Student: The target is importin alpha from a flowering plant, possibly just one domain of it: MVVSNIDAILFIQVRLALPALQLLIHSSDEEVLADACWALSYLTDGNNDKIQAVIEAGVCPRLVELLLHQSSTVLVPALRTIGNIVTGDDAQTQVPSSMSWTFS

The starting binder is a nanobody: QVQLVETGGGLVQAGGSLRLSCATSGFIDGIYMKGWYRQAPGKERELVASIILDVISIWADSVKGRFTISRDNAKNTISLEMNSLKPDDTAVYYCNIRQIDDTITDNWGQGTQVTVSS

Computed backbone of the complex, before any changes:
């Protein structure tokens, strides 16, 4: 198995998908929200480069909002995504400082 | 069974400070949020401050910079330091723990009254 070539192809696909996922997590359609959050949970269930790309995409404030107000259908994948992010290495622990405040 | 007991409420003058404490006991799996909500008469219960996965702290805009949330897992307590209190902060304050298993479950204390006089 040529692991390095597969990893490079998958990382390129992640960076291409993130702009779409950023838009989809603001949908009013629960199925769209759930599917987008599951995709994000899969992307963050990987190496630190993918987690960092997701953080830099700026999705975390919206994910926290989803935890506050959504049914378990959306909440479960949103929570898994946030959990994957916060359990990353020390470089990924900057999420708490960038998300210390929620405006409602 | 989960038990949440709030202390520290009372009457205080505007500009004053209070510290709320919540003692938690019982066994809970799947805790993802711990925090404080408040409800003023005739209004809906609103989030004041919460800690998500013991790492991420969030606040309502109306209390940002004035309130500080903390937790001490060794003592099973969640605390809310409230400074620069305003009459608009008058409410019943509730300790809350949210868990998810098959469903989302909110666990609430009985509440403690905070009254801020002008």
């Amino acid at each position: 198995m040529v692991v390095s070539n597969i990893d490079a192809i998958l990382f390129i696909q992640v960076r291409l998908a993130l702009p779409a996922l950023q838009l989809l997590i603001h949908s009013s359609d629960e199925e769209v929200l759930a599917d987008a959050c599951w995709a994000l949970s899969y992307l963050t269930d990987g190496n630190n480069d993918k987690i960092q790309a997701v953080i830099e995409a700026g999705v975390c404030p919206r994910l926290v909002e989803l935890l506050l107000h959504q049914s378990s259908t959306v909440l479960v994948p949103a929570l898994r995504t946030i959990g994957n992010i916060v359990t990353g290495d020390d470089a990924q622990t900057q999420v708490p400082s960038s998300m210390s405040w929620t405006f409602s | 069974q989960v038990q949440l007991v709030e202390t520290g409420g009372g009457l205080v003058q505007a500009g004053g400070s209070l510290r709320l404490s919540c003692a938690t006991s019982g066994f809970i799996d799947g805790i993802y949020m711990k925090g404080w909500y408040r409800q003023a008469p005739g209004k809906e219960r609103e989030l004041v401050a919460s800690i998500i996965l013991d790492v991420i702290s969030i606040w309502a805009d109306s209390v940002k910079g004035r309130f500080t949330i903390s937790r001490d897992n060794a003592k099973n307590t969640i605390s809310l330091e409230m400074n620069s209190l305003k009459p608009d902060d008058t409410a019943v304050y509730y300790c809350n723990i949210r868990q998810i298993d098959d469903t989302i479950t909110d666990n609430w204390g009985q509440g403690t009254q905070v009254t801020v006089s002008s």

Where does it sit?

Tutor: Against a largely hydrophobic helical surface, including target V64, L67, L68, L75, L79, I82 and V86, beside a strand running from S100 to F103. Numbering is sequential along each chain, not by an antibody scheme. Every structure here is computed, and every verdict on binding is a prediction from those models, not a measurement. Each mutant is compared with the parent, the best design so far.

Student: What does W59L+I104L do to the nanobody?

Tutor: The modelled interface deteriorates sharply. In CDR2, position 59 trades packing on target S100 for backbone hydrogen bonds with W101 and F103, while L104 in CDR3 keeps its contacts with S72 and L75. Elsewhere, binder L53 loses target I82 and binder I58 loses L68, which may outweigh the new bonds.

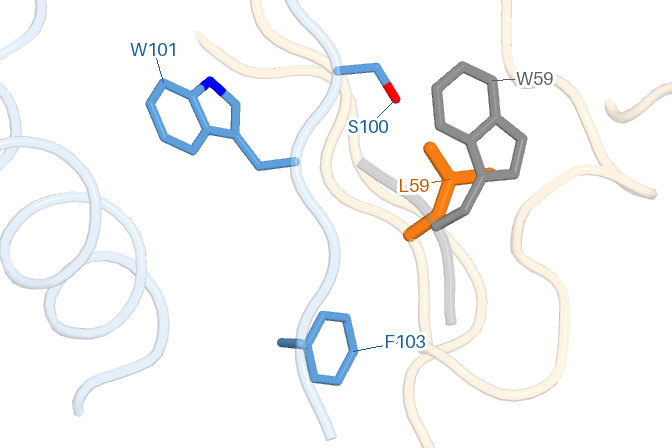
W59L beside target S100, W101 and F103, with the old side chain gray, the new one orange and target residues blue. Throughout, dashed lines are the polar contacts of just the one model drawn; the text follows the consensus of the predictions, so the two can differ.

Student: And M33W+I56L?

Tutor: The modelled interface improves, and this becomes the parent. In CDR1, tryptophan at 33 covers target L67 as well as L68. In CDR2, leucine at 56 keeps V86 and adds W101. Binder Y32 gains a hydrogen bond to the L67 backbone, and binder R98 now rests against L68, though binder L47 and I58 leave it. Fuller hydrophobic coverage plausibly helps, but the credit belongs to the pair.

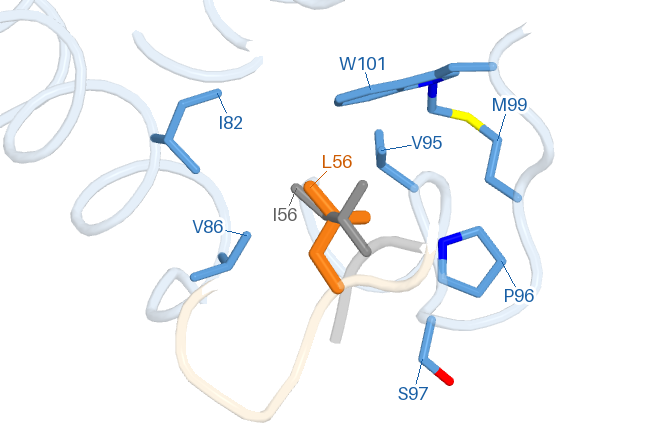
I56L among target I82, V86, M99 and W101.

Student: What about I58L+W59Y, both in CDR2?

Tutor: The modelled interface is essentially unchanged, so the parent stays. Position 58 keeps target W101 but swaps F103 for V64 and M99. Y59 gives up packing on S100 and makes a backbone hydrogen bond with W101. Binder D61 gains a hydrogen bond to T102, while L56 loses W101. The gains and losses seem to cancel.

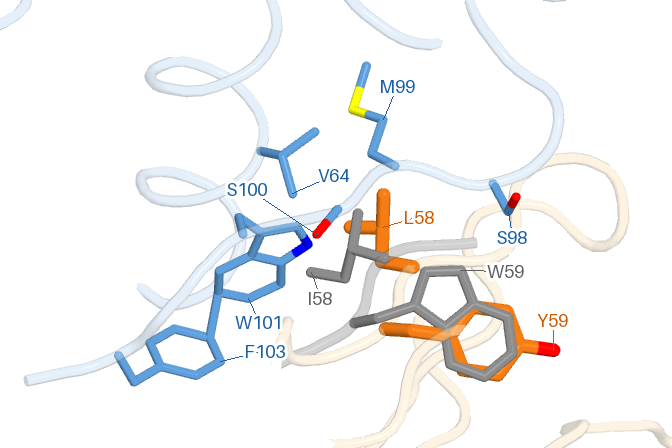
I58L+W59Y with target V64, M99, S100, W101 and F103.

Student: How does Y32W+R98M fare?

Tutor: The modelled interface deteriorates greatly, leaving no reliable pose. In the parent, Y32 lies against target L67, L75 and L79 and bonds to the L67 backbone, while R98 in CDR3 touches L68. Tryptophan is bulkier and lacks the hydroxyl, and methionine lacks arginine's charge. Either could matter.

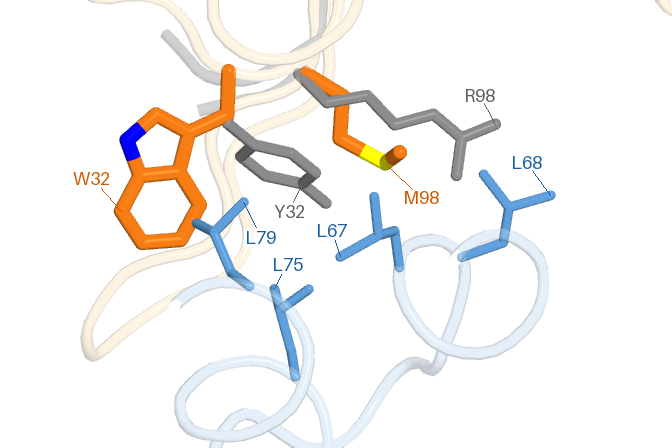
Y32W+R98M laid onto the parent's pose, near target L67, L68, L75 and L79.

Student: And Y32M+S57L?

Tutor: Again the modelled interface deteriorates heavily, with the binder's placement uncertain. Methionine removes both ring and hydroxyl at 32. S57 in CDR2 only grazes target S97 and M99, so the loss of tyrosine is the readier suspect, though leucine could also crowd that spot.

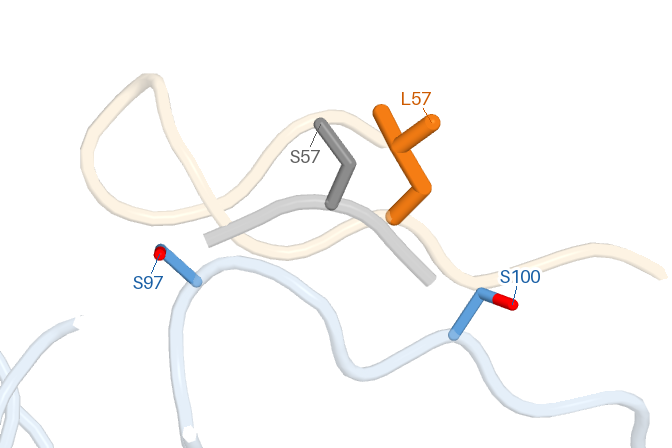
S57L near target S97 and S100.

Student: What happens with L53V+L56V?

Tutor: A large deterioration of the modelled interface follows, and no dependable pose emerges. The parent's L53, in CDR2, meets target L79 and I82, and L56 meets V86 and W101. Valine is still hydrophobic, but shorter and branched next to the backbone, so it may not reach them.

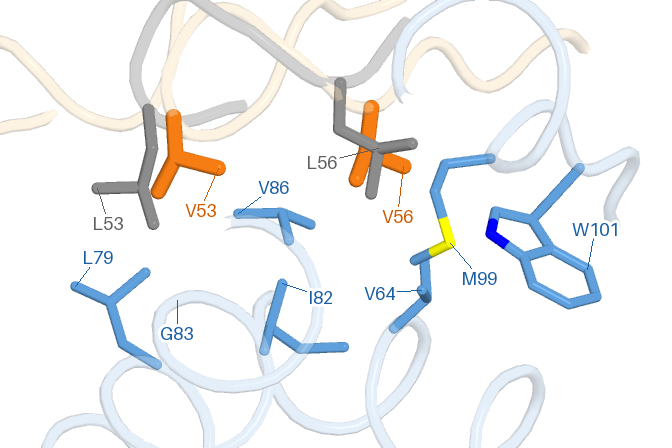
L53V+L56V with target L79, I82, V86 and W101.

Student: And W33V+L56I?

Tutor: The modelled interface deteriorates steeply, with no convincing arrangement. Valine offers far less surface to target L67 and L68 than tryptophan. Isoleucine restores the starting residue at 56, which touched V86 but not W101. Both substitutions plausibly give back coverage gained earlier.

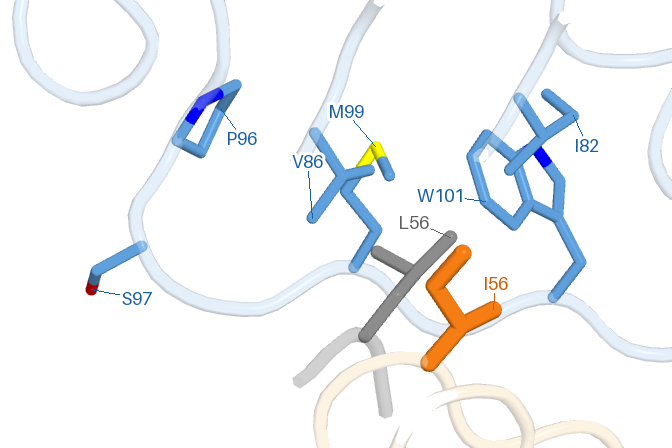
L56I among target I82, V86, M99 and W101.

Student: What of L53M+R98Y?

Tutor: Here the modelled interface deteriorates markedly, and the pose is unresolved. Methionine puts a flexible, unbranched chain where leucine meets target L79 and I82, and tyrosine puts a rigid ring where arginine lies along L68. Their effects cannot be separated.

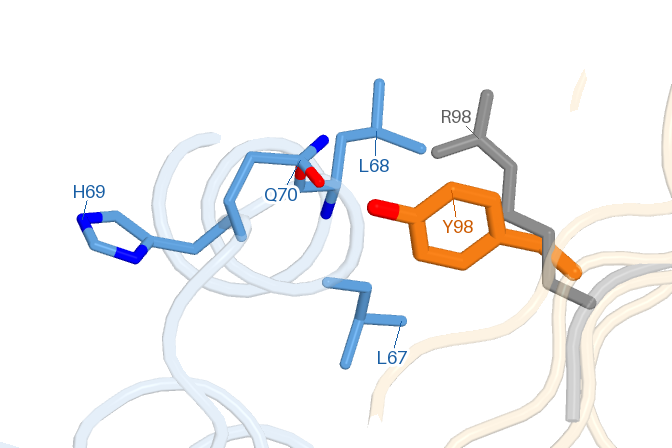
R98Y laid onto the parent's pose, beside target L67, L68, H69 and Q70.

Student: How about W33M+I104V?

Tutor: The modelled interface deteriorates substantially. M33 only brushes target L67, where tryptophan covered L67 and L68. V104 keeps S72 and L75 but loses Q70 and S71. Binder R98 gains a bond to the L67 backbone, but Y32 loses its own, and L56 and W59 lose contacts with the target strand. Smaller side chains apparently loosen the fit across the site.

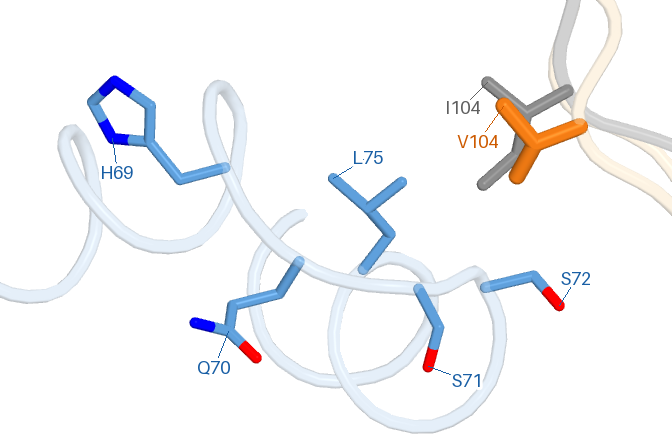
I104V beside target Q70, S71, S72 and L75.

Student: And Y32N+L56Y?

Tutor: The modelled interface deteriorates severely, without a trustworthy pose. Asparagine can hydrogen-bond, but it is short and polar, probably a poor match for target L67, L75 and L79. Tyrosine at 56 may also be too large for the space by V86 and W101.

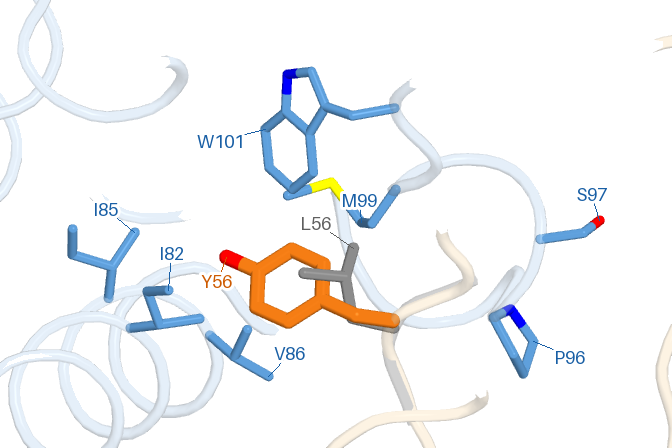
L56Y among target I82, V86, M99 and W101.

Student: What does L53M+S57K give?

Tutor: A major deterioration in the modelled interface, and no settled placement. Methionine again replaces the leucine facing target L79 and I82, and lysine brings length and charge near S97 and M99. L53M now appears in two poor mutants, which is suggestive, but never alone.

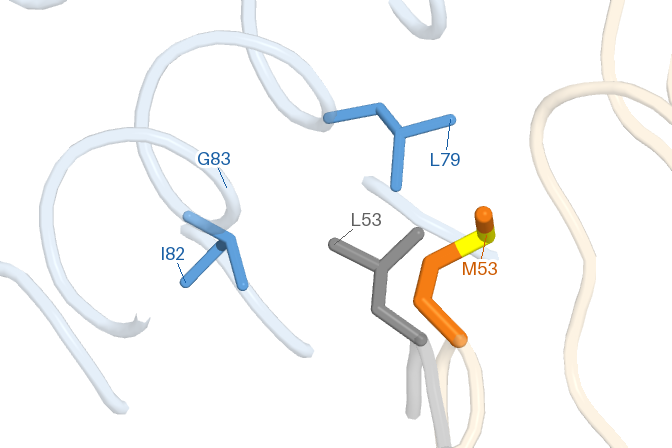
L53M laid onto the parent's pose, near target L79, I82 and G83.

Student: And L56Q+I104L?

Tutor: The modelled interface deteriorates considerably, though most contacts persist. Q56 still touches target V86 and W101, while L104 keeps S71 and L75 but loses Q70 and S72. Binder R98 gains a bond to the L67 backbone, and D61 leaves T102. Placing a polar amide against hydrophobic neighbours may be costly even when contact is kept.

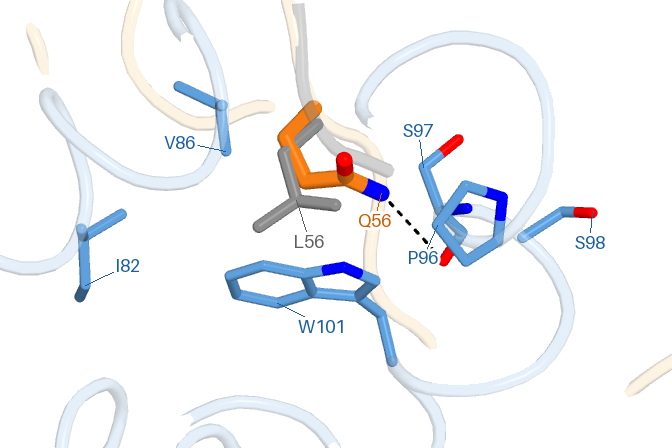
L56Q among target I82, V86, S97 and W101.

Student: How does W33K+I58Y turn out?

Tutor: The modelled interface deteriorates drastically, and the binder finds no clear position. Lysine would put a charge by target L67 and L68, with no obvious partner. Tyrosine may also crowd W101 and F103, which I58 lies against.

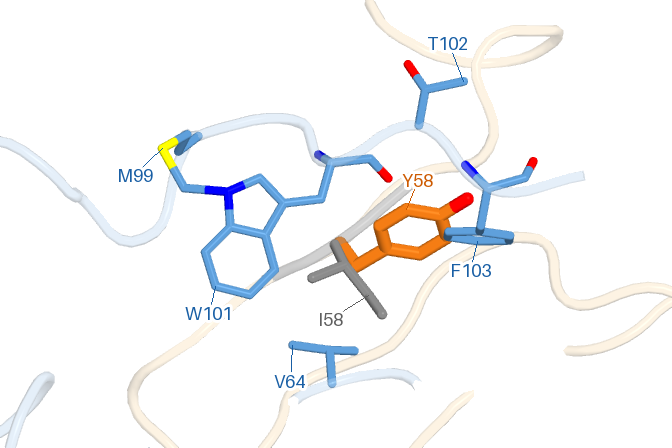
I58Y laid onto the parent's pose, near target V64, W101 and F103.

Student: What about V55T+I100P?

Tutor: There is a large deterioration in the modelled interface. Position 55 in CDR2 skims target V86 and S97 with either residue. In CDR3, I100 rests on L75, whereas proline only grazes S72, L75 and L79. Proline also restricts the backbone and might reshape the loop, though these modest contact changes do not fully explain the drop.

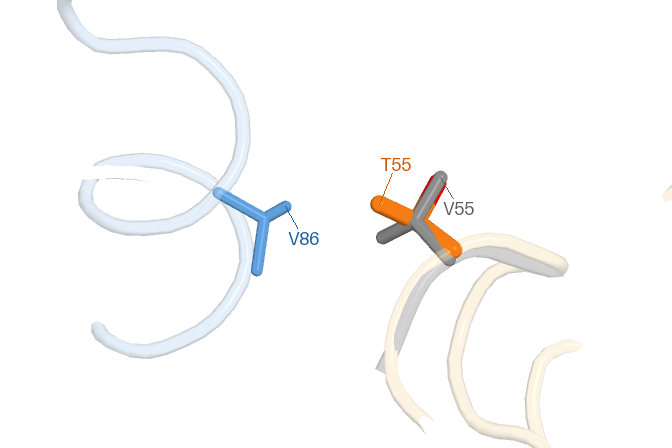
V55T beside target V86.

Student: And I58V+W59Y?

Tutor: The modelled interface improves, making this the new parent. V58 keeps target W101 and releases F103. Y59 keeps the packing on S100 and adds backbone hydrogen bonds with W101 and F103, as neighbouring strands do in a sheet. Binder I100 also gains S72. The earlier I58L+W59Y differs only at 58, so alongside Y59, valine is favored over leucine. Its compact, strand-friendly shape may let the backbones align.

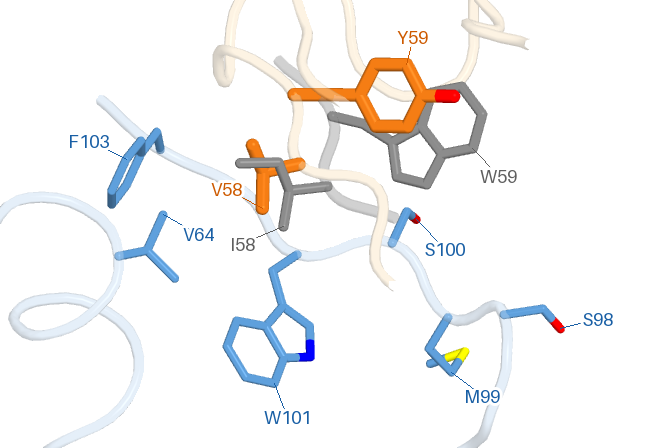
I58V+W59Y with target V64, S100, W101 and F103.

Student: From that parent, what does V58M+R98S do?

Tutor: The modelled interface deteriorates sharply, leaving the pose in doubt. This parent's R98 touches target L68 and hydrogen-bonds to the backbone of L68 and H69, a reach serine probably cannot match. Methionine also lengthens the side chain facing W101.

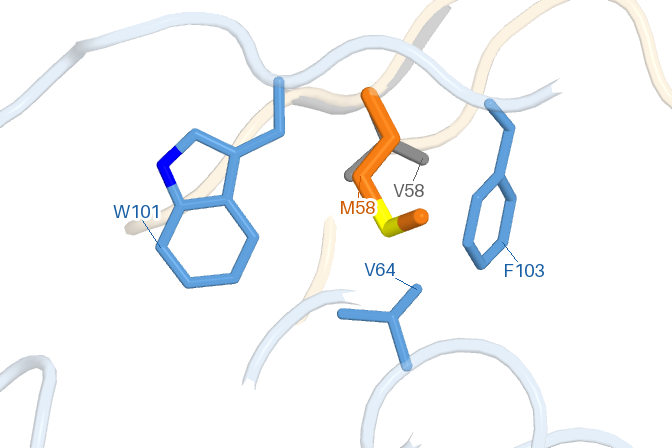
V58M laid onto the parent's pose, near target V64, W101 and F103.

Student: And Y32F+R98Y?

Tutor: Once more the modelled interface deteriorates greatly, with no credible pose. Phenylalanine keeps a ring for target L75 and L79 but lacks the hydroxyl that presumably bonds to L67. Tyrosine is unlikely to reproduce arginine's bonds to L68 and H69. Both substitutions threaten contacts with the same stretch of backbone.

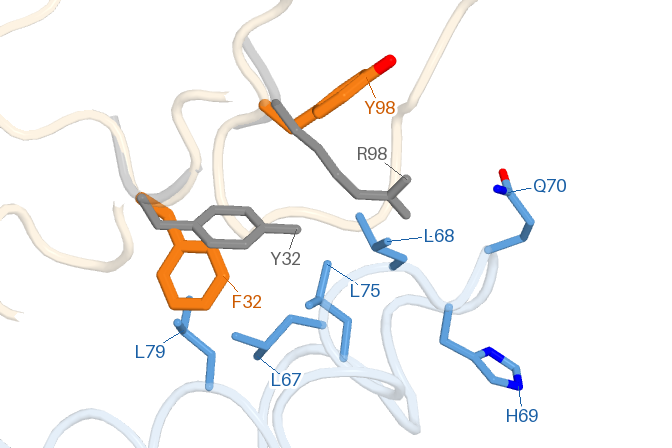
Y32F+R98Y laid onto the parent's pose, near target L67, L68, H69, L75 and L79.

Student: What comes of W33L+Y59A?

Tutor: The modelled interface deteriorates heavily. L33 retains only target L67, losing V64 and L68, and A59 has just glancing contact with S100, W101 and F103. Binder Y32 loses its hydrogen bond and its packing on L75 and L79. Binder L47, L56 and A60 pick up L68, P96 and F103 respectively, which suggests the binder shifts once both rings are gone.

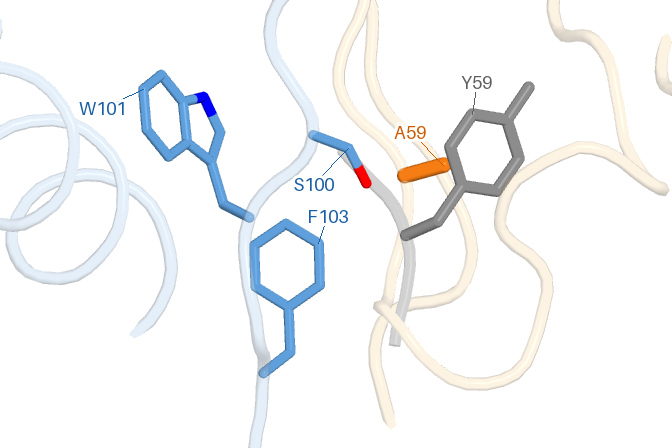
Y59A beside target S100, W101 and F103.

Student: And I52L+I104S?

Tutor: The modelled interface deteriorates steeply, and no firm pose remains. Leucine changes the branching where I52, in CDR2, meets target V64 and L67. Serine removes most of the side chain that spans Q70, S71, S72 and L75. Either could be responsible.

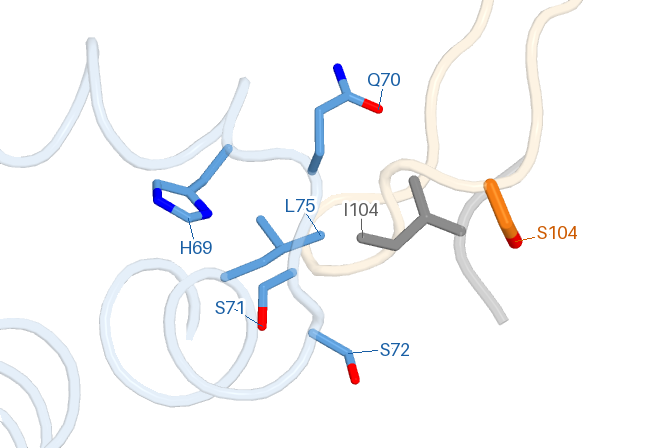
I104S laid onto the parent's pose, beside target Q70, S71, S72 and L75.

Student: Which design comes out best overall?

Tutor: The one carrying M33W+I56L+I58V+W59Y. Its modelled interface improves on the start, though the prediction is only moderately confident: QVQLVETGGGLVQAGGSLRLSCATSGFIDGIYWKGWYRQAPGKERELVASIILDVLSVYADSVKGRFTISRDNAKNTISLEMNSLKPDDTAVYYCNIRQIDDTITDNWGQGTQVTVSS

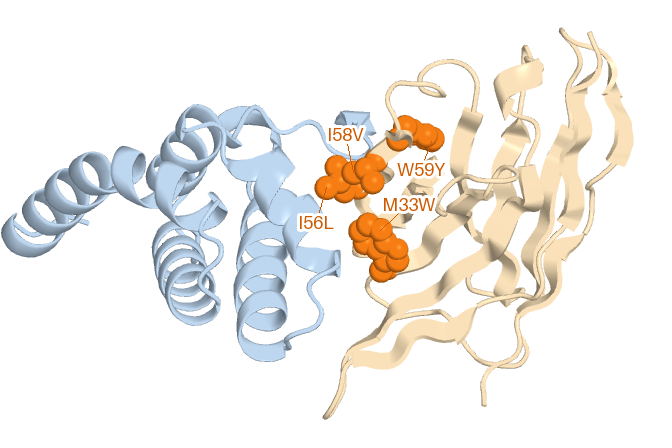
The whole final complex, target pale blue and binder pale orange, with side chains that differ from the start as orange spheres.

Student: So what does this target want from a binder?

Tutor: The predictions favor well-fitted hydrophobic side chains over the helices: W33 and I52 on target V64 and L67, with W33 also covering L68, L53 on L79 and I82, and L56 bridging V86 and W101. In CDR3, I100 and I104 cover S72 and L75.

They also favor hydrogen bonds to the target's backbone. Binder Y32 bonds to L67 while lying against L75 and L79, and R98 bonds to L68 and H69. Binder S57 and Y59 pair with the backbone from target M99 to F103, with a compact valine at 58 between them and framework K64 bonding to T102.

The predictions argue against shrinking W33 or I104, replacing Y32, L53 or R98, putting polar or charged groups at 33 or 56, and introducing proline at 100. Since the substitutions come in pairs, these warnings are inferences, but even seemingly conservative swaps often accompany large predicted losses, so shape appears to matter alongside hydrophobicity.